Designing a minibinder against ribonuclease VapC

The target was ribonuclease VapC from Pseudomonadota.

Target sequence: MAIDTNVLVRLFVNDDEAQQNAAVELLAQAESVIIPTTVLIETVWVLNRSYKIPLADILALLRDFVSSVPKLVVQENEIEAGFAVMERNGDFADGINAFNGAMLGAEQFATFDKQAAKLLQETGVKTLLLK

Starting binder sequence: MSEKEKEFTEFLYEIIKEVGRSKLPERYRMELIVLVLKLISEEEAGKTDLGKEFRRHMEKFDLKDEKDREALAKIVLRLLGEEGKRLEEERKRQ

Co-folded model of the target and the binder:
């Protein structure tokens, strides 16, 4: 079973008790729960921007969550690339996008974002900073 | 999976719902939810001091008895609170 962003957010946030209980029940009953990488990207953004949770806390929470719950199915290499950028206070999605580009055969990652280029180079990604 | 393991797993999912409706700070609730999910994993429950304590306490209670379930829930929530505090202190040192 694959889940969307709102289901994942409701597992952690108690804005709606009925929806939180439903998310917990889904997790309890399913044999496997697939979390698409785009859902994780959206979840990080929602928890940080809508619920004001610091990025460092979100990183610790989600890394622990995906590594500790064996019924969860994620694209492990993609999300680790995102976590490596988040560790450096960068954008989770930038690490994932650079990783996916490399897996498709890209030799460089192009960006207008000076900070993203710097952080990605520190993780070993060859980058081209555009003007 | 034994009947006892199924009962324990079902009980732990009820604990997640209790944590979710609690008045704890949001970050602590999220951390406790993940901690309970780790305990539900068979790979994690038998390998931690906390998982061993939960299993030892569970053996003393009949989960079909409402009074025993309430008593076990109080013990489990207390142990979760202690573990959450320990993890927070470890993060501050890093």
């Amino acid at each position: 079973m694959a889940i969307d962003t709102n289901v994942l957010v409701r597992l952690f946030v108690n804005d709606d008790e009925a929806q939180q209980n439903a998310a917990v029940e889904l997790l309890a009953q399913a044999e496997s729960v697939i979390i698409p990488t785009t859902v994780l990207i959206e979840t990080v953004w929602v928890l940080n921007r809508s619920y004001k949770i610091p990025l460092a806390d979100i990183l610790a929470l989600l890394r622990d969550f995906v590594s500790s719950v064996p019924k969860l199915v994620v694209q492990e290499n993609e999300i680790e690339a995102g976590f490596a950028v988040m560790e450096r206070n960068g954008d989770f999605a930038d690490g994932i996008n650079a990783f996916n580009g490399a897996m498709l055969g890209a030799e460089q990652f192009a960006t207008f974002d000076k900070q993203a280029a710097k952080l990605l180079q520190e993780t070993g990604v060859k980058t081209l900073l555009l003007k | 999976m034994s009947e006892k393991e199924k009962e324990f797993t079902e009980f732990l999912y009820e604990i997640i719902k209790e944590v979710g409706r609690s008045k704890l700070p949001e970050r602590y609730r999220m951390e406790l939810i993940v901690l309970v999910l780790k305990l539900i994993s068979e790979e994690e429950a038998g390998k931690t001091d906390l998982g061993k304590e939960f299993r030892r306490h569970m053996e003393k209670f009949d989960l079909k008895d409402e009074k025993d379930r309430e008593a076990l829930a109080k013990i489990v929530l207390r142990l979760l609170g202690e573990e959450g505090k320990r993890l927070e202190e470890e993060r501050k040192r890093q």

All structures and binding effects here are model predictions, and experiments might show something different.

Round 1. Y13H/R21K made a far poorer predicted binder than the starting design, which remained the baseline. In the binder's first helix, Y13 had rested against target V24, L27 and A28, while R21 formed a salt bridge with target E17. The variant could not be placed reliably on the target. Histidine is smaller and more polar than tyrosine and may have suited that nonpolar patch less well, but the lysine could also have contributed.

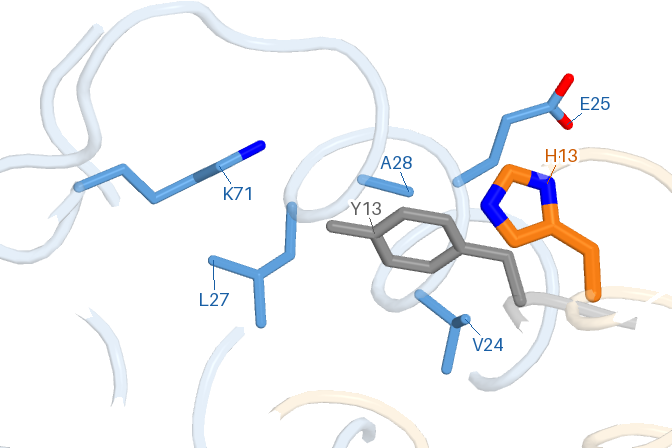
Y13H near target V24, L27 and A28, with the old side chain in gray, the new one in orange and target residues in blue. In every panel, a dashed line is a polar contact in that particular model; only those that persist from model to model count as bonds in the text.

Round 2. E26L raised predicted affinity and became the baseline. The glutamate, in the binder's second helix, had only grazed target V13 and Y51, whereas leucine packed against both and also reached I53. These side chains offer a largely hydrophobic surface, so the gain probably came from replacing a charged group with one that is easily buried.

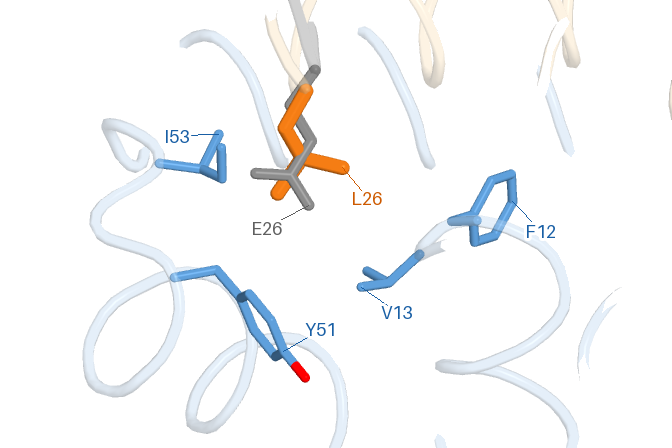
E26L beside target F12, V13, Y51 and I53.

Round 3. With T9E/E10Q, predicted affinity was essentially unchanged, and the baseline stood. Neither of these first-helix positions made lasting contact with the target before or after substitution, which may explain why moving a negative charge between them mattered so little.

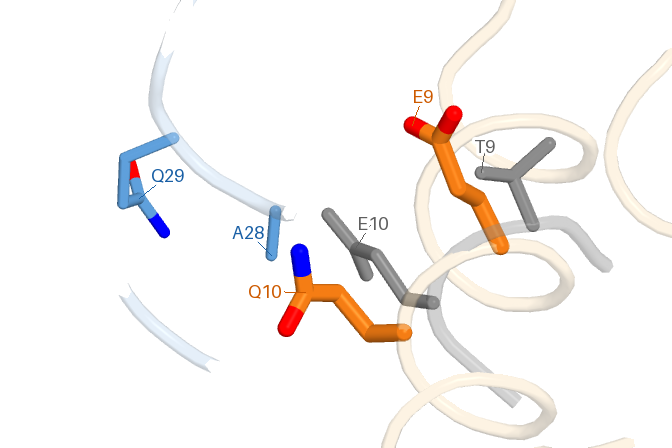
T9E and E10Q, shown with target A28 and Q29.

Round 4. E31A/S41T gave a poorer predicted binder and was discarded. In the second helix, binder position 31 brushed target L61 as either residue. S41 had lightly touched target S68, but the branched threonine packed against target L27, V69 and K71, and the binder shifted. Binder I16 and L37 gained contacts, while Y13 lost its hold on target L27 and A28. The extra bulk at 41 may have forced a less favorable fit, although neither substitution was tested alone.

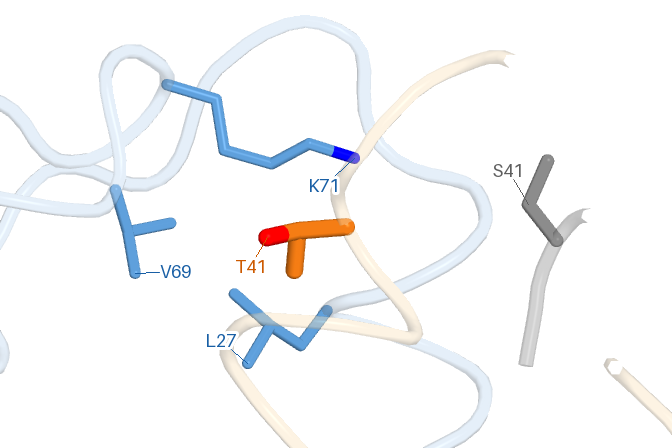
S41T near target L27, V69 and K71, with the old binder laid onto the new pose.

Round 5. E44M/R91E left predicted affinity about where it was and was not kept. Binder E44, in the second helix, had packed against target S68, which methionine only skimmed. In the fourth helix, R91 had no stable target partner, and its replacement put a negative charge near target D57. Both changes looked unfavorable, yet together they had no clear cost.

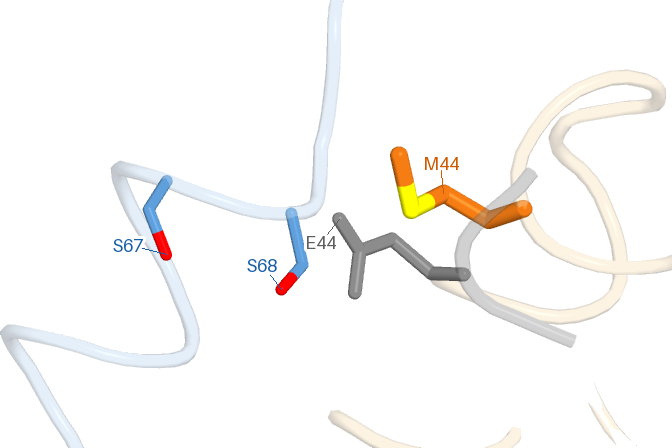
E44M beside target S67 and S68.

Round 6. The K38R/E43F variant was a better predicted binder, and both second-helix substitutions entered the baseline. Binder K38 had packed against target S68. Arginine kept that contact, added a hydrogen bond to S68 and restored a salt bridge to target D64 that lysine had made in the starting design. Binder S41 also gained a hydrogen bond to the target S68 backbone, while I33 and E44 lost packing. Position 43 stayed clear of the target. Arginine's ability to engage several polar partners is a plausible explanation, but an indirect effect of F43 cannot be excluded.

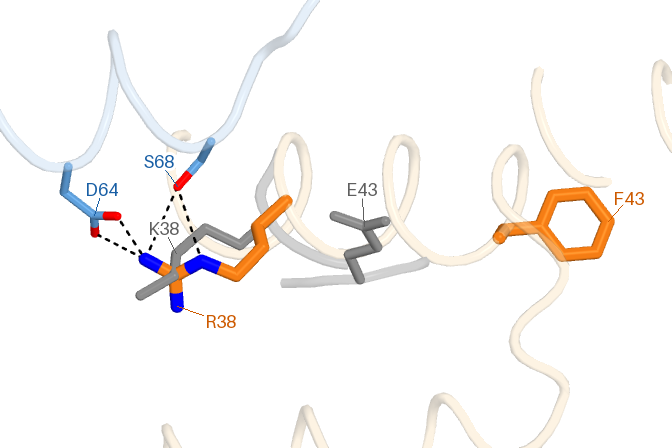
K38R and E43F, shown with target D64 and S68.

Round 7. Predicted affinity was far lower with I33W/V34R, and the baseline was retained. In the second helix, binder V34 had nestled among target F12, L61, D64 and F65, while I33 lay at the fringe of target L11, F12 and Q20. No dependable binding mode emerged for the variant. A long, charged arginine probably fitted badly in valine's mostly hydrophobic site, and the bulky tryptophan may have added crowding.

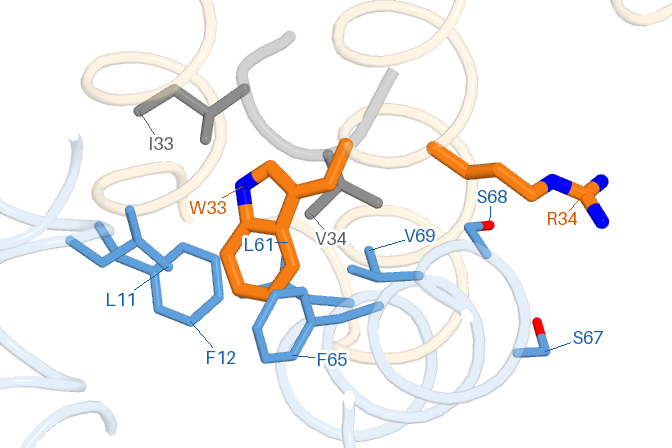
I33W and V34R near target L11, F12, L61 and F65, with the variant laid onto the earlier design's pose.

Round 8. I16P/V34A produced a much poorer predicted binder and was dropped. Binder I16 had packed against target V24, and V34 against the patch around target F12 and F65, but the variant's position on the target was uncertain. Proline lacks the backbone hydrogen needed for regular helical bonding and may have distorted the first helix. Alanine would also leave part of valine's space empty, so either substitution could have been responsible.

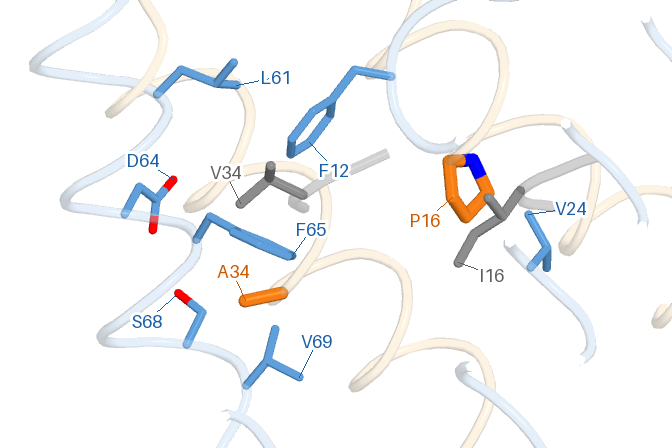
I16P and V34A near target F12, V24, L61 and F65, with the variant laid onto the earlier design's pose.

Round 9. E10Q/L79F had higher predicted affinity and was adopted as the baseline. Neither binder position, in the first and fourth helices respectively, touched the target consistently before or after. Elsewhere, binder R21 gained packing with target E17 and I33 with target F12, while Y13 lost target L27. These changes do not clearly explain the improvement. F79 might have altered the binder's internal packing, but E10Q had previously been tried only alongside T9E, so the credit could not be assigned.

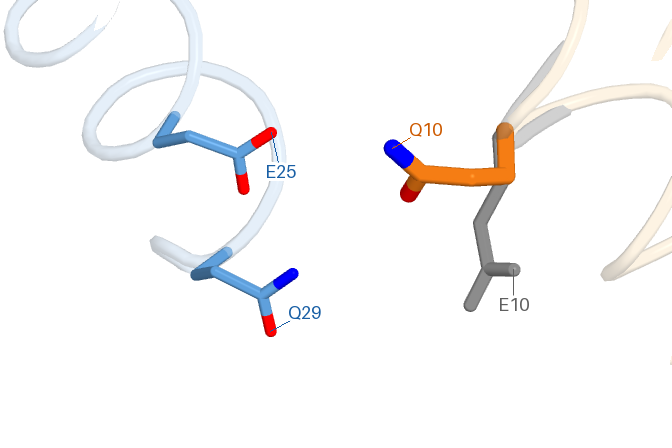
E10Q, shown with target E25 and Q29.

Round 10. L26A/S41P lowered predicted affinity and was set aside. Binder L26 had spanned target V13, Y51 and I53, whereas alanine reached only Y51. Proline at binder position 41 still packed against target P70 but lost serine's hydrogen bond to the target S68 backbone. Nearby contacts rearranged, with binder M30 losing target I53 and V34 losing target L61. Reduced hydrophobic coverage agreed with the lesson of round 2, though proline may also have strained the second helix.

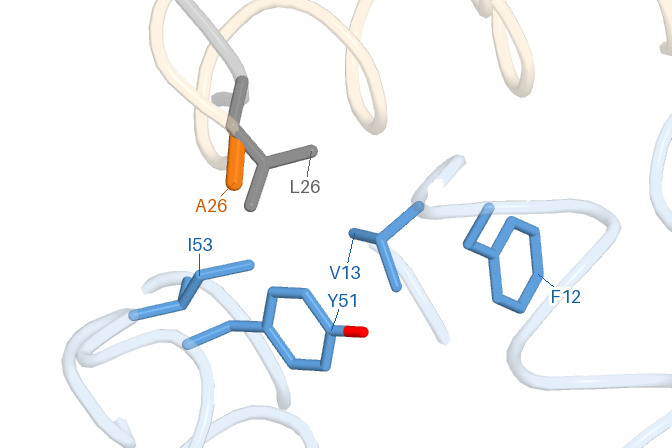
L26A beside target F12, V13, Y51 and I53.

Round 11. E31R made no appreciable difference to predicted affinity and was not carried forward. Like glutamate, arginine only brushed target L61, and small contact gains and losses occurred elsewhere. Tolerance of a full charge reversal suggested that binder position 31 lay at the edge of the interface.

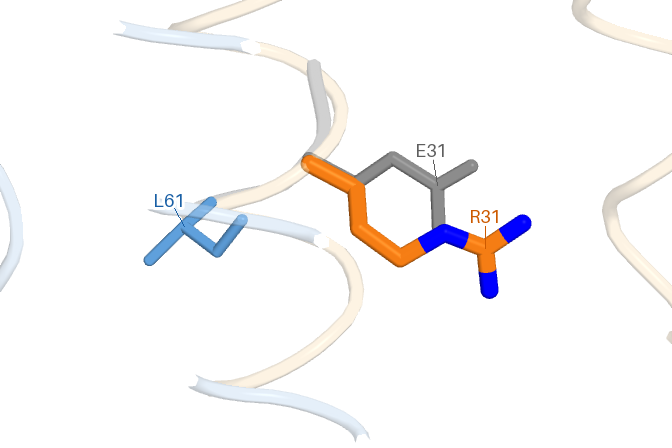
E31R beside target L61.

Round 12. G20N/E31L was a far poorer predicted binder, so the baseline held. Asparagine, in the binder's first helix, preserved glycine's backbone hydrogen bond to target N14 and added packing against target Q20. Leucine at 31 remained in marginal contact with target L61. The contacts alone did not account for so large a drop. Since position 31 had tolerated arginine, one possibility is that a side chain at 20 hindered the helix's close approach.

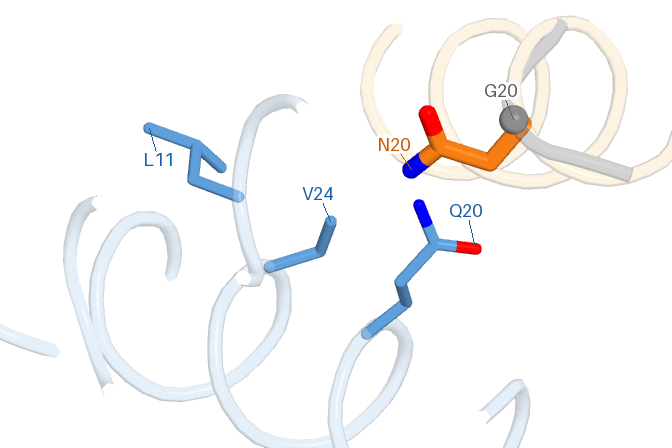
G20N near target L11, Q20 and V24.

Round 13. Predicted affinity scarcely moved with K47E, which was not retained. This binder loop position had no persistent target contact with either charge. Elsewhere, binder R21 gained a salt bridge to target E17 and R38 lost its bridge to target D64, among other small changes, suggesting that these ion pairs could come and go with little net effect.

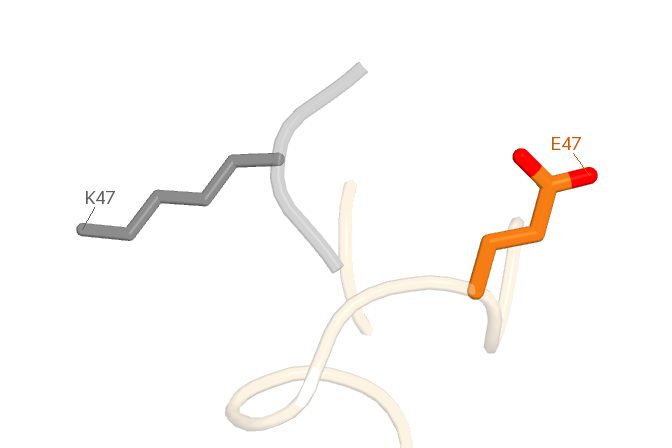
K47E, with the old binder laid onto the new pose and no target residue close enough to be drawn.

Round 14. R29K yielded a comparable predicted binder, and the baseline stayed. This second-helix substitution conserved the positive charge and went from no regular target contact to a faint one with target N14. Binder G20 lost its backbone hydrogen bond to N14 without an evident penalty, so that bond alone was probably not essential.

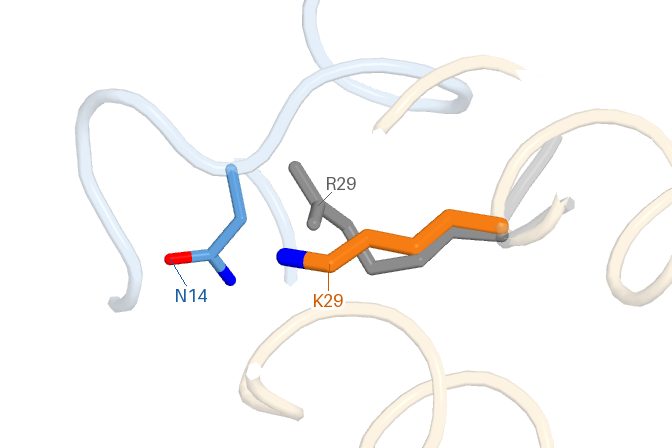
R29K beside target N14.

Round 15. L80A left predicted affinity much the same and was not adopted. Neither leucine nor alanine at this position in the binder's fourth helix engaged the target, and the binder apparently tolerated the smaller side chain.

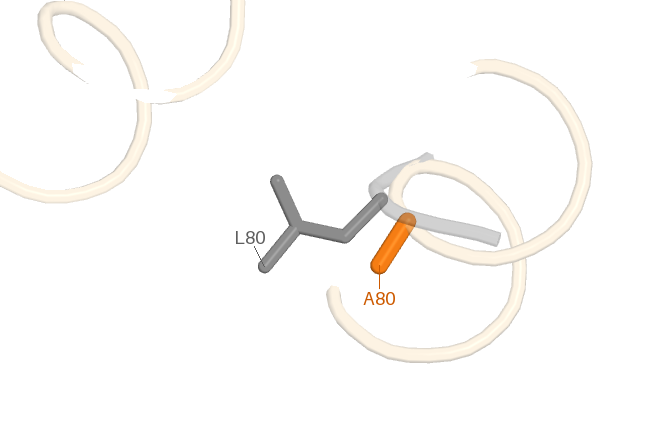
L80A, with no target residue close enough to be drawn.

Round 16. Predicted affinity fell with M30G/K85E, and the pair was rejected. Binder M30, in the second helix, had packed against target F12, I53 and L61. Glycine made only glancing contact with F12 and L61, and binder I33 also lost target F12. Position 85, in the fourth helix, had no steady target partner in either form. Removing methionine was the likelier cause, since glycine both leaves a hydrophobic surface uncovered and tends to destabilize helices, although it was not tested separately.

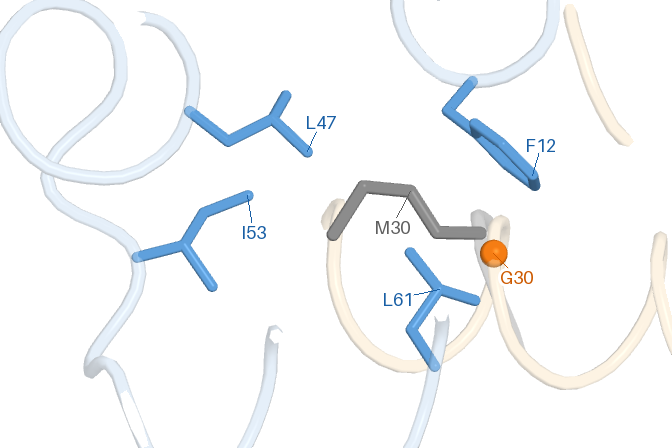
M30G among target F12, L47, I53 and L61.

Round 17. Y28V/E31R was neither a clearly better nor a clearly poorer predicted binder, and the baseline remained. In the second helix, binder position 28 made no sustained target contact as either residue, and R31 again just reached target L61. Minor contacts changed elsewhere in both directions, consistent with neither position bearing much of the interface.

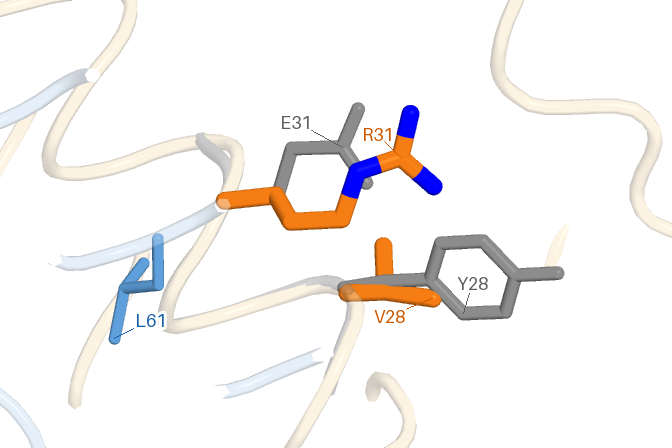
Y28V and E31R, shown with target L61.

Round 18. R27N had little effect on predicted affinity and was not kept. Binder R27, in the second helix, had packed against target D57 and formed a salt bridge with it, whereas asparagine only skirted target I53 and D57. The bridge thus appeared dispensable, perhaps because water competes well for charged groups at an interface's rim.

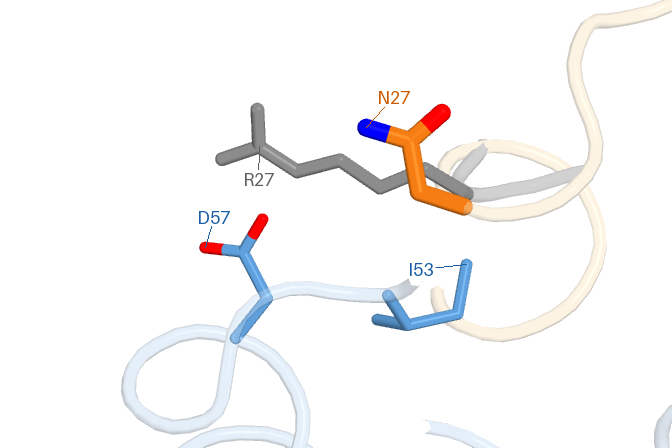
R27N beside target I53 and D57.

The best design was the baseline from round 9, carrying E10Q/E26L/K38R/E43F/L79F. It was a far better predicted binder than the starting design, with a confidently modelled interface.

Final binder sequence: MSEKEKEFTQFLYEIIKEVGRSKLPLRYRMELIVLVLRLISEFEAGKTDLGKEFRRHMEKFDLKDEKDREALAKIVLRFLGEEGKRLEEERKRQ

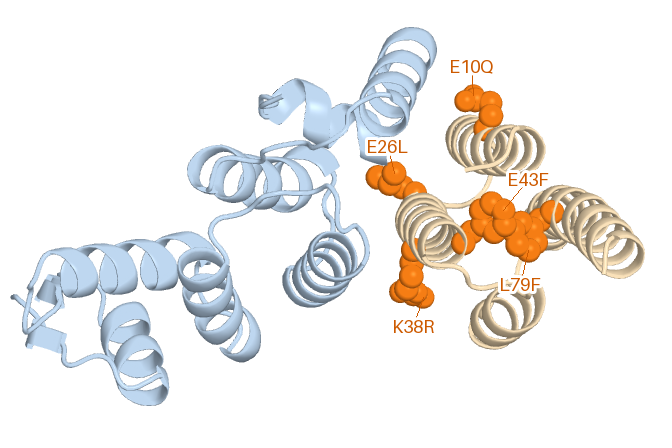
The final complex, with the target in pale blue, the binder in pale orange and side chains that differ from the start as orange spheres.

Against VapC, the predictions favored a hydrophobic face on the binder's second helix. The clearest preference, supported by a single substitution, was leucine over glutamate at 26, against target V13, Y51 and I53. Binder M30, I33, V34 and L37 extended this face across target F12, L27, L61 and F65, while Y13 and I16 in the first helix covered target V24 and A28. Paired substitutions suggested keeping a substantial nonpolar side chain at binder position 30, a medium-sized one at 34, tyrosine at 13 and glycine at 20.

Around that core, the predictions favored binder R38 beside target D64 and S68, and a small serine at 41 able to hydrogen-bond to the target backbone. Binder K17 paired with target E25 but was never varied, while positions 27, 29, 31, 47 and 80 tolerated change. Q10, F43 and F79 accompanied gains without steady target contacts, so their roles remained unresolved. The predictions argued against shrinking the hydrophobic side chains of the interface, putting charge or excess bulk at its center, and placing proline in the contacting helices.